Side-chain substitutions in an antibody Fv modelled against a Sulfurovum DUF2249 protein

The target is a small DUF2249 domain-containing protein from Sulfurovum sp., and the sequence used may represent a single domain of it.

Target sequence: MIKIPLDARELEHPIPLQLAIGYLQKMSQEEYLYMLHRKRPVPLIELAKEKGFICLVEKDKQEVWHILISKNQEINLEELMDV

Starting Fv: VH: QVHLVQSGAEVKEPGSSVTVSCKASGGNFLYYRFSWVRQAPGQGLEWMGGIVLIADLVTSAQRFQGRVTFTADESTTTVYMDLSSLRSDDTAVYYCARAELNLEDDSDSRFNGDNQSWGQGTLVTVSS VL: EIVMTQSPATLSLSSGERATLSCRASRSVKSGLAWYQQKPGQAPRLLIYDASSRATGFSARFAGSGSGTEFTLTISSLQSEDSAIYYCQQQRYFGPMTFGQGTKVEIK

Backbone model:
Amino acid sequence: MIKIPLDARELEHPIPLQLAIGYLQKMSQEEYLYMLHRKRPVPLIELAKEKGFICLVEKDKQEVWHILISKNQEINLEELMDV
Amino acid sequence: QVHLVQSGAEVKEPGSSVTVSCKASGGNFLYYRFSWVRQAPGQGLEWMGGIVLIADLVTSAQRFQGRVTFTADESTTTVYMDLSSLRSDDTAVYYCARAELNLEDDSDSRFNGDNQSWGQGTLVTVSS
Amino acid sequence: EIVMTQSPATLSLSSGERATLSCRASRSVKSGLAWYQQKPGQAPRLLIYDASSRATGFSARFAGSGSGTEFTLTISSLQSEDSAIYYCQQQRYFGPMTFGQGTKVEIK
């Protein structure tokens, strides 16, 4: 699996959503989005699920949200999570 | 003062198509969810589908897939519903509705308050 | 597809009584639930959004509650102008937004 990194910790809405939409539109079965954010990106998560992507969302000990999104239904996103 | 103005009533033959327009005034066209809802005489509300421009997303209810198309023209702030292969049970009032999305991260609210409006409705009658 | 089921189909009460309307979702919608009021010959009017937030222009007599799969609309002290059909609808940012079949509220 190939990581597409997106660090959105200093971006304001709706820029994190717009950038992530661009990645999701172009993403292959071999790729996954790894997003960092200071906030839980609820609109993005709902959009990804509506488009049939799988998602994993966790907050680390530094209060940073880690968001993994893939179109590959057969992978285990927990194994790709860095926390 | 947000207004949605729909095109006028139509009488159609079975097997034909209809286009209903909905012109929006006020607000930022990009940040709204536009929905189409119909109501057959004496029946409940039926969500048909909609469009969200910021997300590049068009969604239709499963029963209308293959027959309905939703489009938008940002330059005229107008949304359209095209329904094809009409039959008598498509006779209904067709409404457009607009709700301003809440795009703040971590918000549980999906919309900015009660910032929603409905068009006046368009009666489409399909001859039997 | 999430199915929204309302009960009862018709609620016939006297002025001043408490009306309780129910809406059940076939899967969890969390707090993403709206209620609409529709009077004859009119477009639906948003009454409740986000399960419990009341829309501008409606009296505090209207209260929404619930989350997940079970939701309730309560009308305290029913007034003659409250006679209408009430619909629940699942709310989403980007997905389908199906309606329940409606509950007709009548004043005797």

The site spans helical residues, including L17, Q18, P43, E46, L47, E50 and K51, the strand residue H37, and loop residues such as H13, K39 and R40. Numbering is sequential along each chain; antibody residues are marked VH or VL, and unmarked residues are the target's. All structures and effects on binding are computed by a structure prediction model, not measured. At each step, a script makes a substitution in the best design so far, the incumbent.

Step 1. VH L103M alters a CDR-H3 leucine resting against L17 and P43. The predicted effect on binding is for the worse. Methionine keeps both partners, and an unfavorable approach of VL K30 to R40 disappears, so the contacts do not explain the loss. Leucine's branched, less flexible shape may fit better.

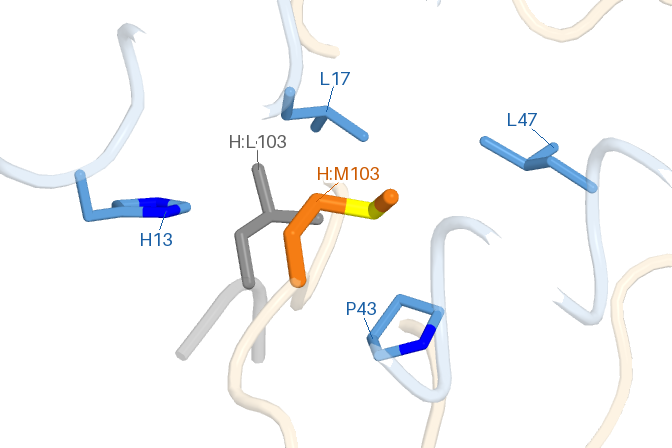
VH L103M among H13, L17, P43 and L47, with the old side chain gray, the new one orange and target residues blue. Throughout, dashed lines are the polar contacts of just the one model drawn; the text follows the consensus of the predictions, so the two can differ.

Step 2. VH E104G removes a CDR-H3 glutamate that grazes H13 and K39. The model expects diminished binding. Glycine only brushes H13 and P43; an acid may suit this basic neighborhood even without a firm contact.

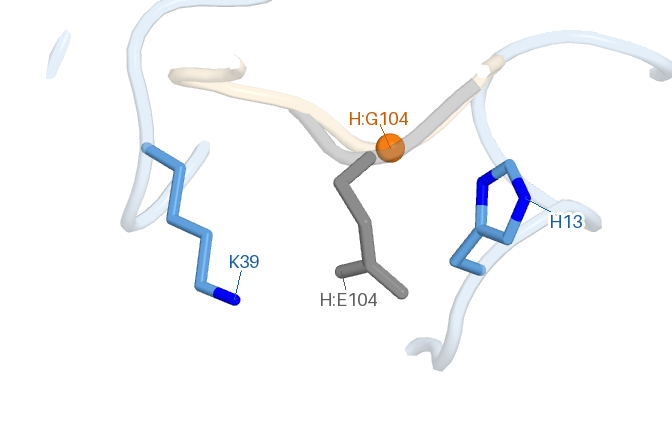
VH E104G with H13 and K39.

Step 3. VH D105N neutralizes the next residue, which lightly touches R40 and P43. The target is predicted to be bound less well than by the incumbent. Asparagine settles against K39 and P41, and contacts form with K51, while VH D106 leaves K39. Losing negative charge beside K39 and R40 plausibly outweighs the gains.

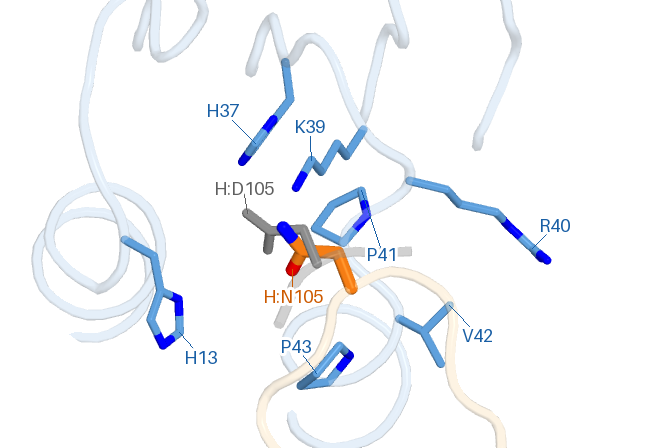
VH D105N beside H37, K39, R40, P41 and P43.

Step 4. VH I54F enlarges a CDR-H2 residue that skims Q18 and I21. The modelled interaction persists essentially unaltered. The ring lies against L17 and I21, and VH L57 reaches K51, but VH D106 loses K39, perhaps cancelling the benefit. Isoleucine stays.

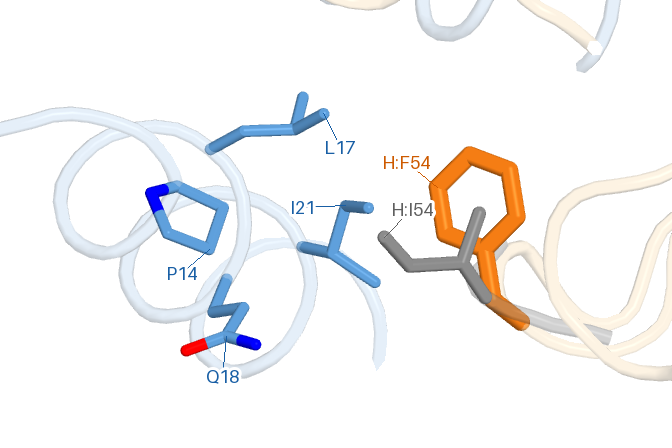
VH I54F with P14, L17, Q18 and I21.

Step 5. VH R110W replaces a CDR-H3 arginine that lies against E46 and forms a salt bridge with it. The computational call is strongly unfavorable. The model can no longer place the antibody with confidence, so no new contacts can be described. A bulky neutral ring probably cannot stand in for a flexible cation beside this acid.

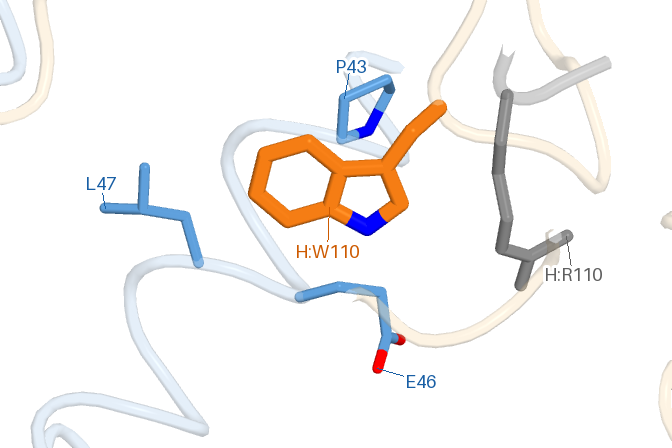
VH R110W with P43, E46 and L47.

Step 6. VL Y93H changes a CDR-L3 tyrosine with no consistent target contact. Predicted binding is worse. Histidine meets E46 and hydrogen-bonds to it, and VH D56 gains a backbone hydrogen bond to K51, but VH D106 loses K39. A largely neutral partner for E46 may not repay the cost of stripping water from the carboxylate.

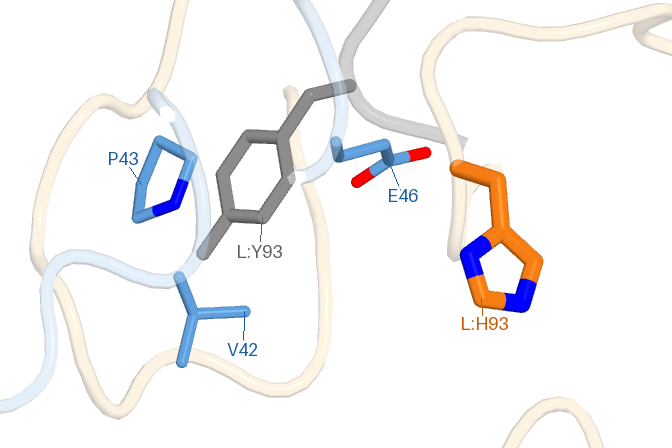
VL Y93H with V42, P43 and E46.

Step 7. VL Y93D puts an acid in place of the same tyrosine. The model expects roughly unaltered binding, and tyrosine remains. Aspartate sits near the similarly charged E50, a repulsion perhaps offset as VH D56 and VH L57 engage K51 and VL K30 moves away from R40.

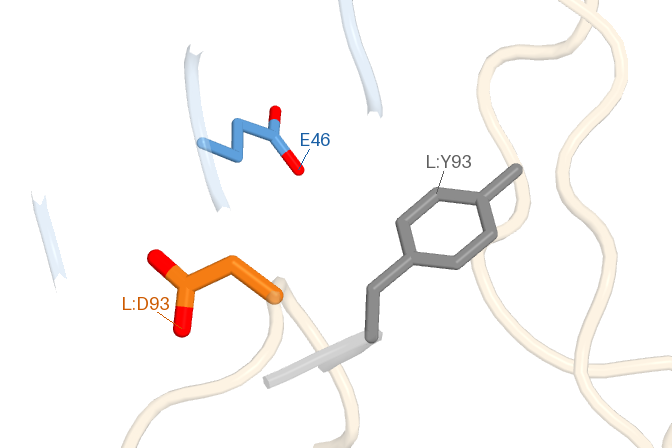
VL Y93D with E46, the old binder overlaid on the new pose.

Step 8. VH E104L makes the glutamate near H13 and K39 hydrophobic. The variant is predicted to bind less well than the incumbent. Yet leucine nestles among P16, L17, M35, H37 and L44, with a backbone hydrogen bond to H37, and VH D105 gains a salt bridge to K39. These contacts do not account for the outcome, although, as with glycine, the missing charge might.

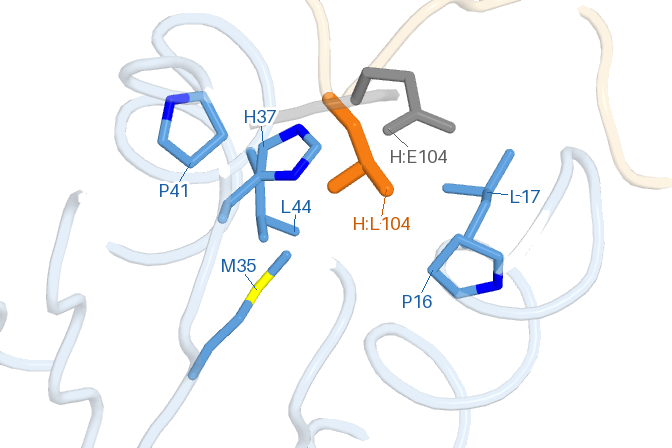
VH E104L among P16, L17, M35, H37, P41 and L44, the old binder overlaid on the new pose.

Step 9. VH L57E charges a CDR-H2 position that rests against E50. The modelled interaction weakens. Glutamate forms a salt bridge with K51, but the contact with E50 goes, as do those of VH A55 with L47 and VH D106 with K39. An exposed ion pair appears to be a poor exchange for nonpolar packing.

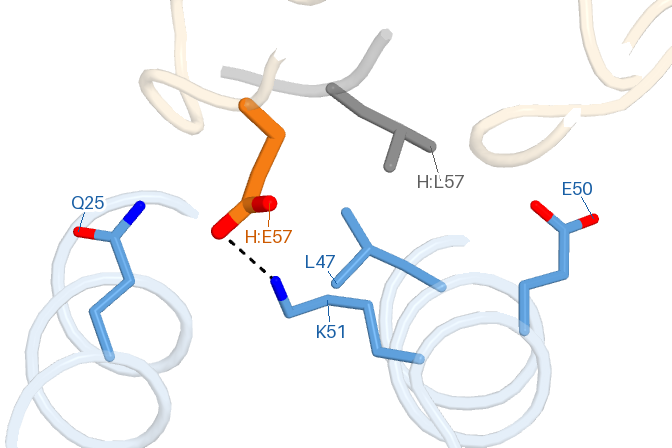
VH L57E with Q25, L47, E50 and K51.

Step 10. VL F94I replaces the CDR-L3 phenylalanine lying against L47. The computed effect is strongly unfavorable, and no reliable arrangement of the complex emerges. Since isoleucine is also hydrophobic, the ring's reach and flat face are probably what this helical surface requires.

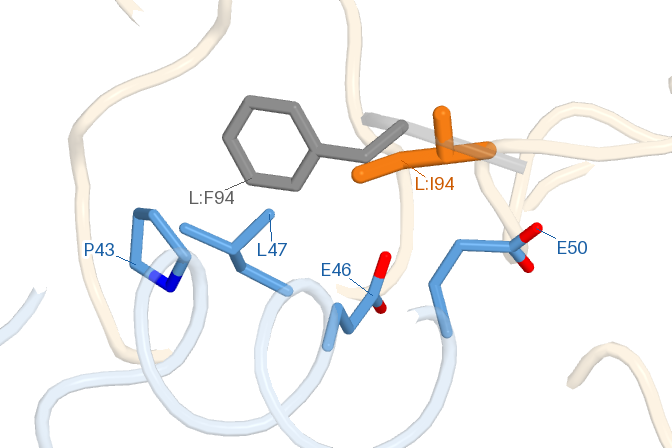
VL F94I with P43, E46, L47 and E50, the variant overlaid on the earlier design's pose.

Step 11. VL Y93R places a cation at the tyrosine that lacks a regular partner. Predicted binding is better, and this variant becomes the incumbent. Arginine lies along P43 and E46 and forms a salt bridge with E46, while VH R110 gives up its own. VH L57 also reaches K51, and VL K30 withdraws from R40. Length combined with a full positive charge, which neither histidine nor aspartate offers, is the likely advantage.

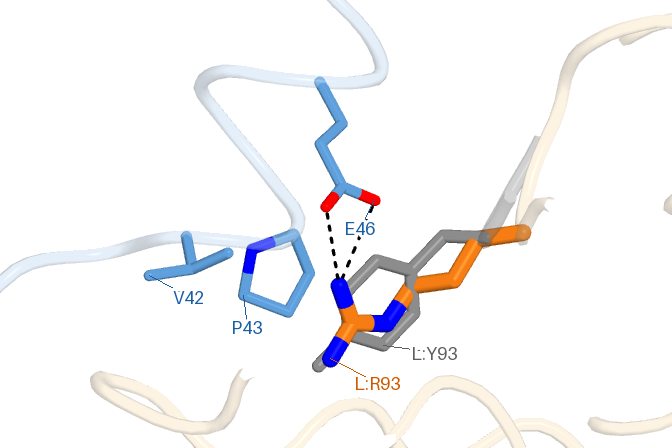
VL Y93R with V42, P43 and E46.

Step 12. VL R92Y alters the neighboring arginine, which makes no persistent target contact. The model expects diminished binding. Tyrosine makes none either, but VL R93 and VL F94 lose P43, and VH D105 loses a hydrogen bond to H37, even as VH R110 meets P43 and regains its salt bridge. VL R92 may help indirectly, through loop shape or charge.

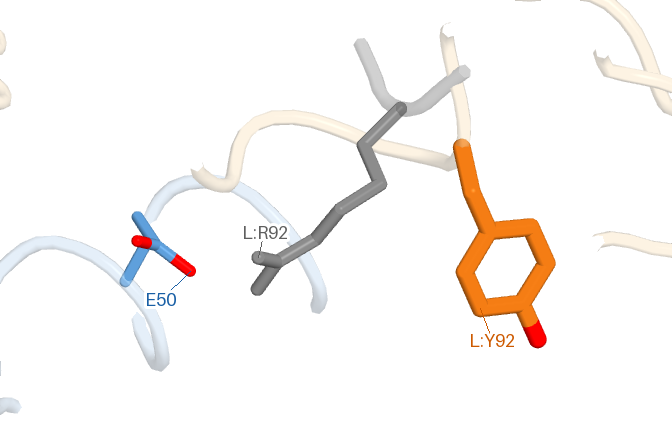
VL R92Y with E50.

Step 13. VH L103P revisits the leucine, which now rests against L17. The target is predicted to be bound less well than by the incumbent. Proline contacts P14 instead, and VH L57 loses K51. Together with the methionine result, this suggests that leucine's particular shape suits the patch at L17.

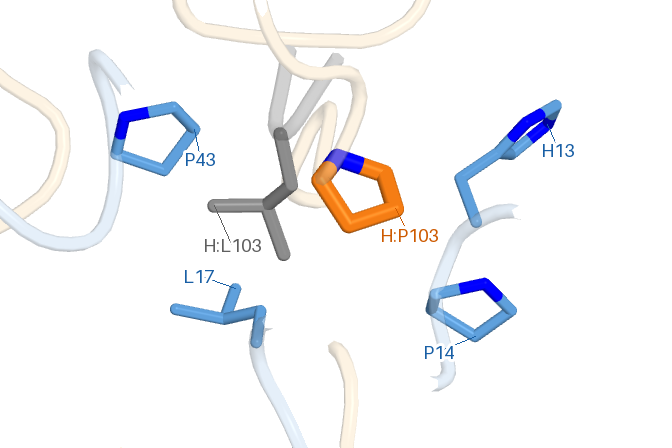
VH L103P with H13, P14, L17 and P43.

Step 14. VH L30G removes a CDR-H1 side chain that does not regularly touch the target. The modelled interaction strengthens, and the substitution joins VL Y93R in the incumbent. Glycine also stays clear of the target, and VH L57 loses K51, so the contacts offer no explanation. Greater backbone freedom may help the loop settle.

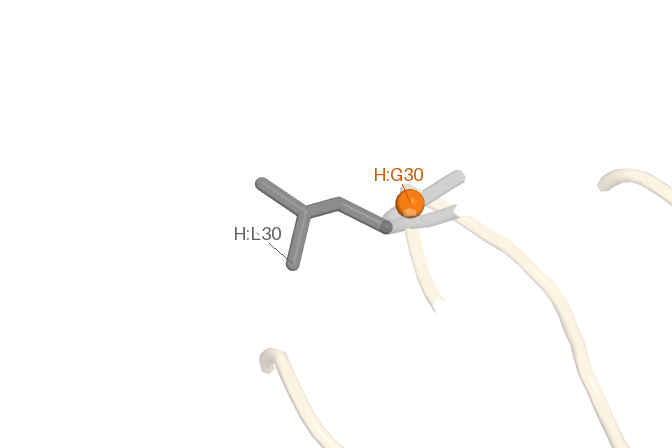
VH L30G, with no target residue near enough to be drawn.

Step 15. VL S53T adds a methyl group to a CDR-L2 serine outside the interface. The computational call is neutral. Threonine likewise finds no partner, consistent with its distance from the target, and serine is retained.

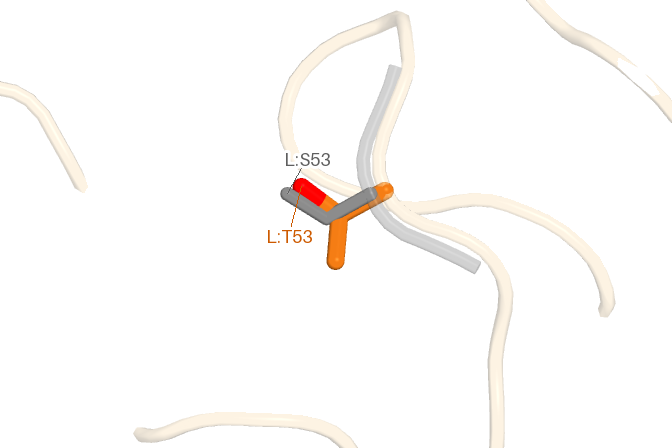
VL S53T, with no target residue within drawing range.

Step 16. VH D56T changes a CDR-H2 aspartate that has a backbone hydrogen bond to K51. Predicted binding is about the same. Threonine preserves that bond and adds one to Q25, suggesting that the backbone matters more here than the side chain. The substitution is not carried forward.

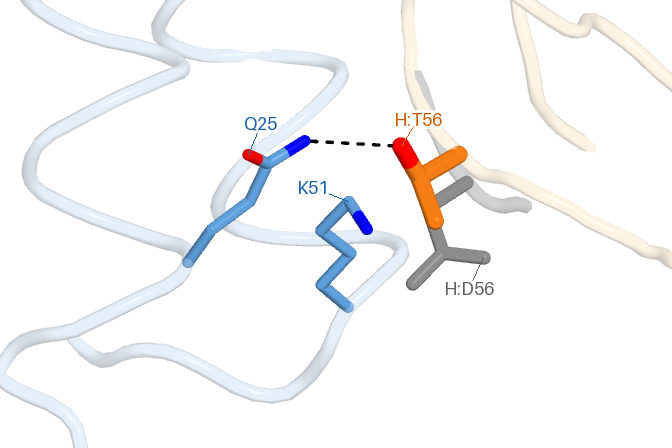
VH D56T with Q25 and K51.

The best design overall is that of step 14, carrying VL Y93R/VH L30G. Its interface is modelled with confidence, and its predicted binding is far better than that of the starting Fv.

Final Fv: VH: QVHLVQSGAEVKEPGSSVTVSCKASGGNFGYYRFSWVRQAPGQGLEWMGGIVLIADLVTSAQRFQGRVTFTADESTTTVYMDLSSLRSDDTAVYYCARAELNLEDDSDSRFNGDNQSWGQGTLVTVSS VL: EIVMTQSPATLSLSSGERATLSCRASRSVKSGLAWYQQKPGQAPRLLIYDASSRATGFSARFAGSGSGTEFTLTISSLQSEDSAIYYCQQQRRFGPMTFGQGTKVEIK

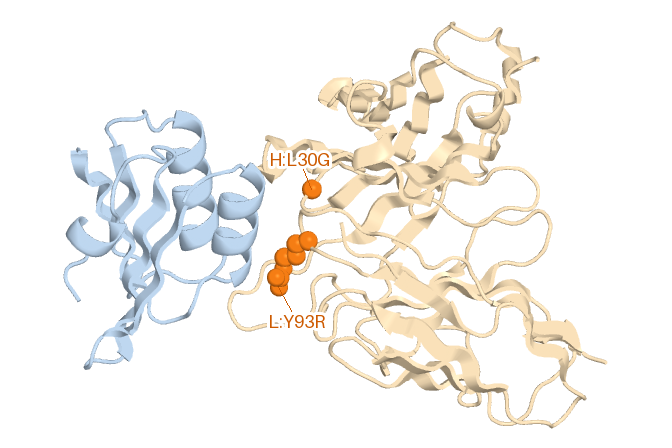
The final complex, with the target pale blue, the Fv pale orange and the side chains that differ from the start as orange spheres.

The predictions favor an interface centered on the helical face from P43 to K51. It calls for an aromatic ring at VL 94, covering P43, E46, L47 and E50, and a long cation at VL 93 to pair with E46. Small VH A55 and nonpolar VH L57 lie against L47, while VH A55 and VH D56 hold K51 through backbone hydrogen bonds. On the other side, the model prefers leucine at VH 103 against L17, and acids at VH 104 and VH 105 near H13, H37 and K39. VH Y31 adds a hydrogen bond to Q18.

The predictions also favor glycine at VH 30 and the retention of arginine at VL 92 and VH 110, although the last was tested only against tryptophan, before VL R93 took over its salt bridge. They argue against exchanging the VL 94 ring for isoleucine, putting an acid at VH 57, or neutralizing VH 104 or VH 105. Additional contacts alone are a poor guide: several variants gain them with no improvement in predicted binding.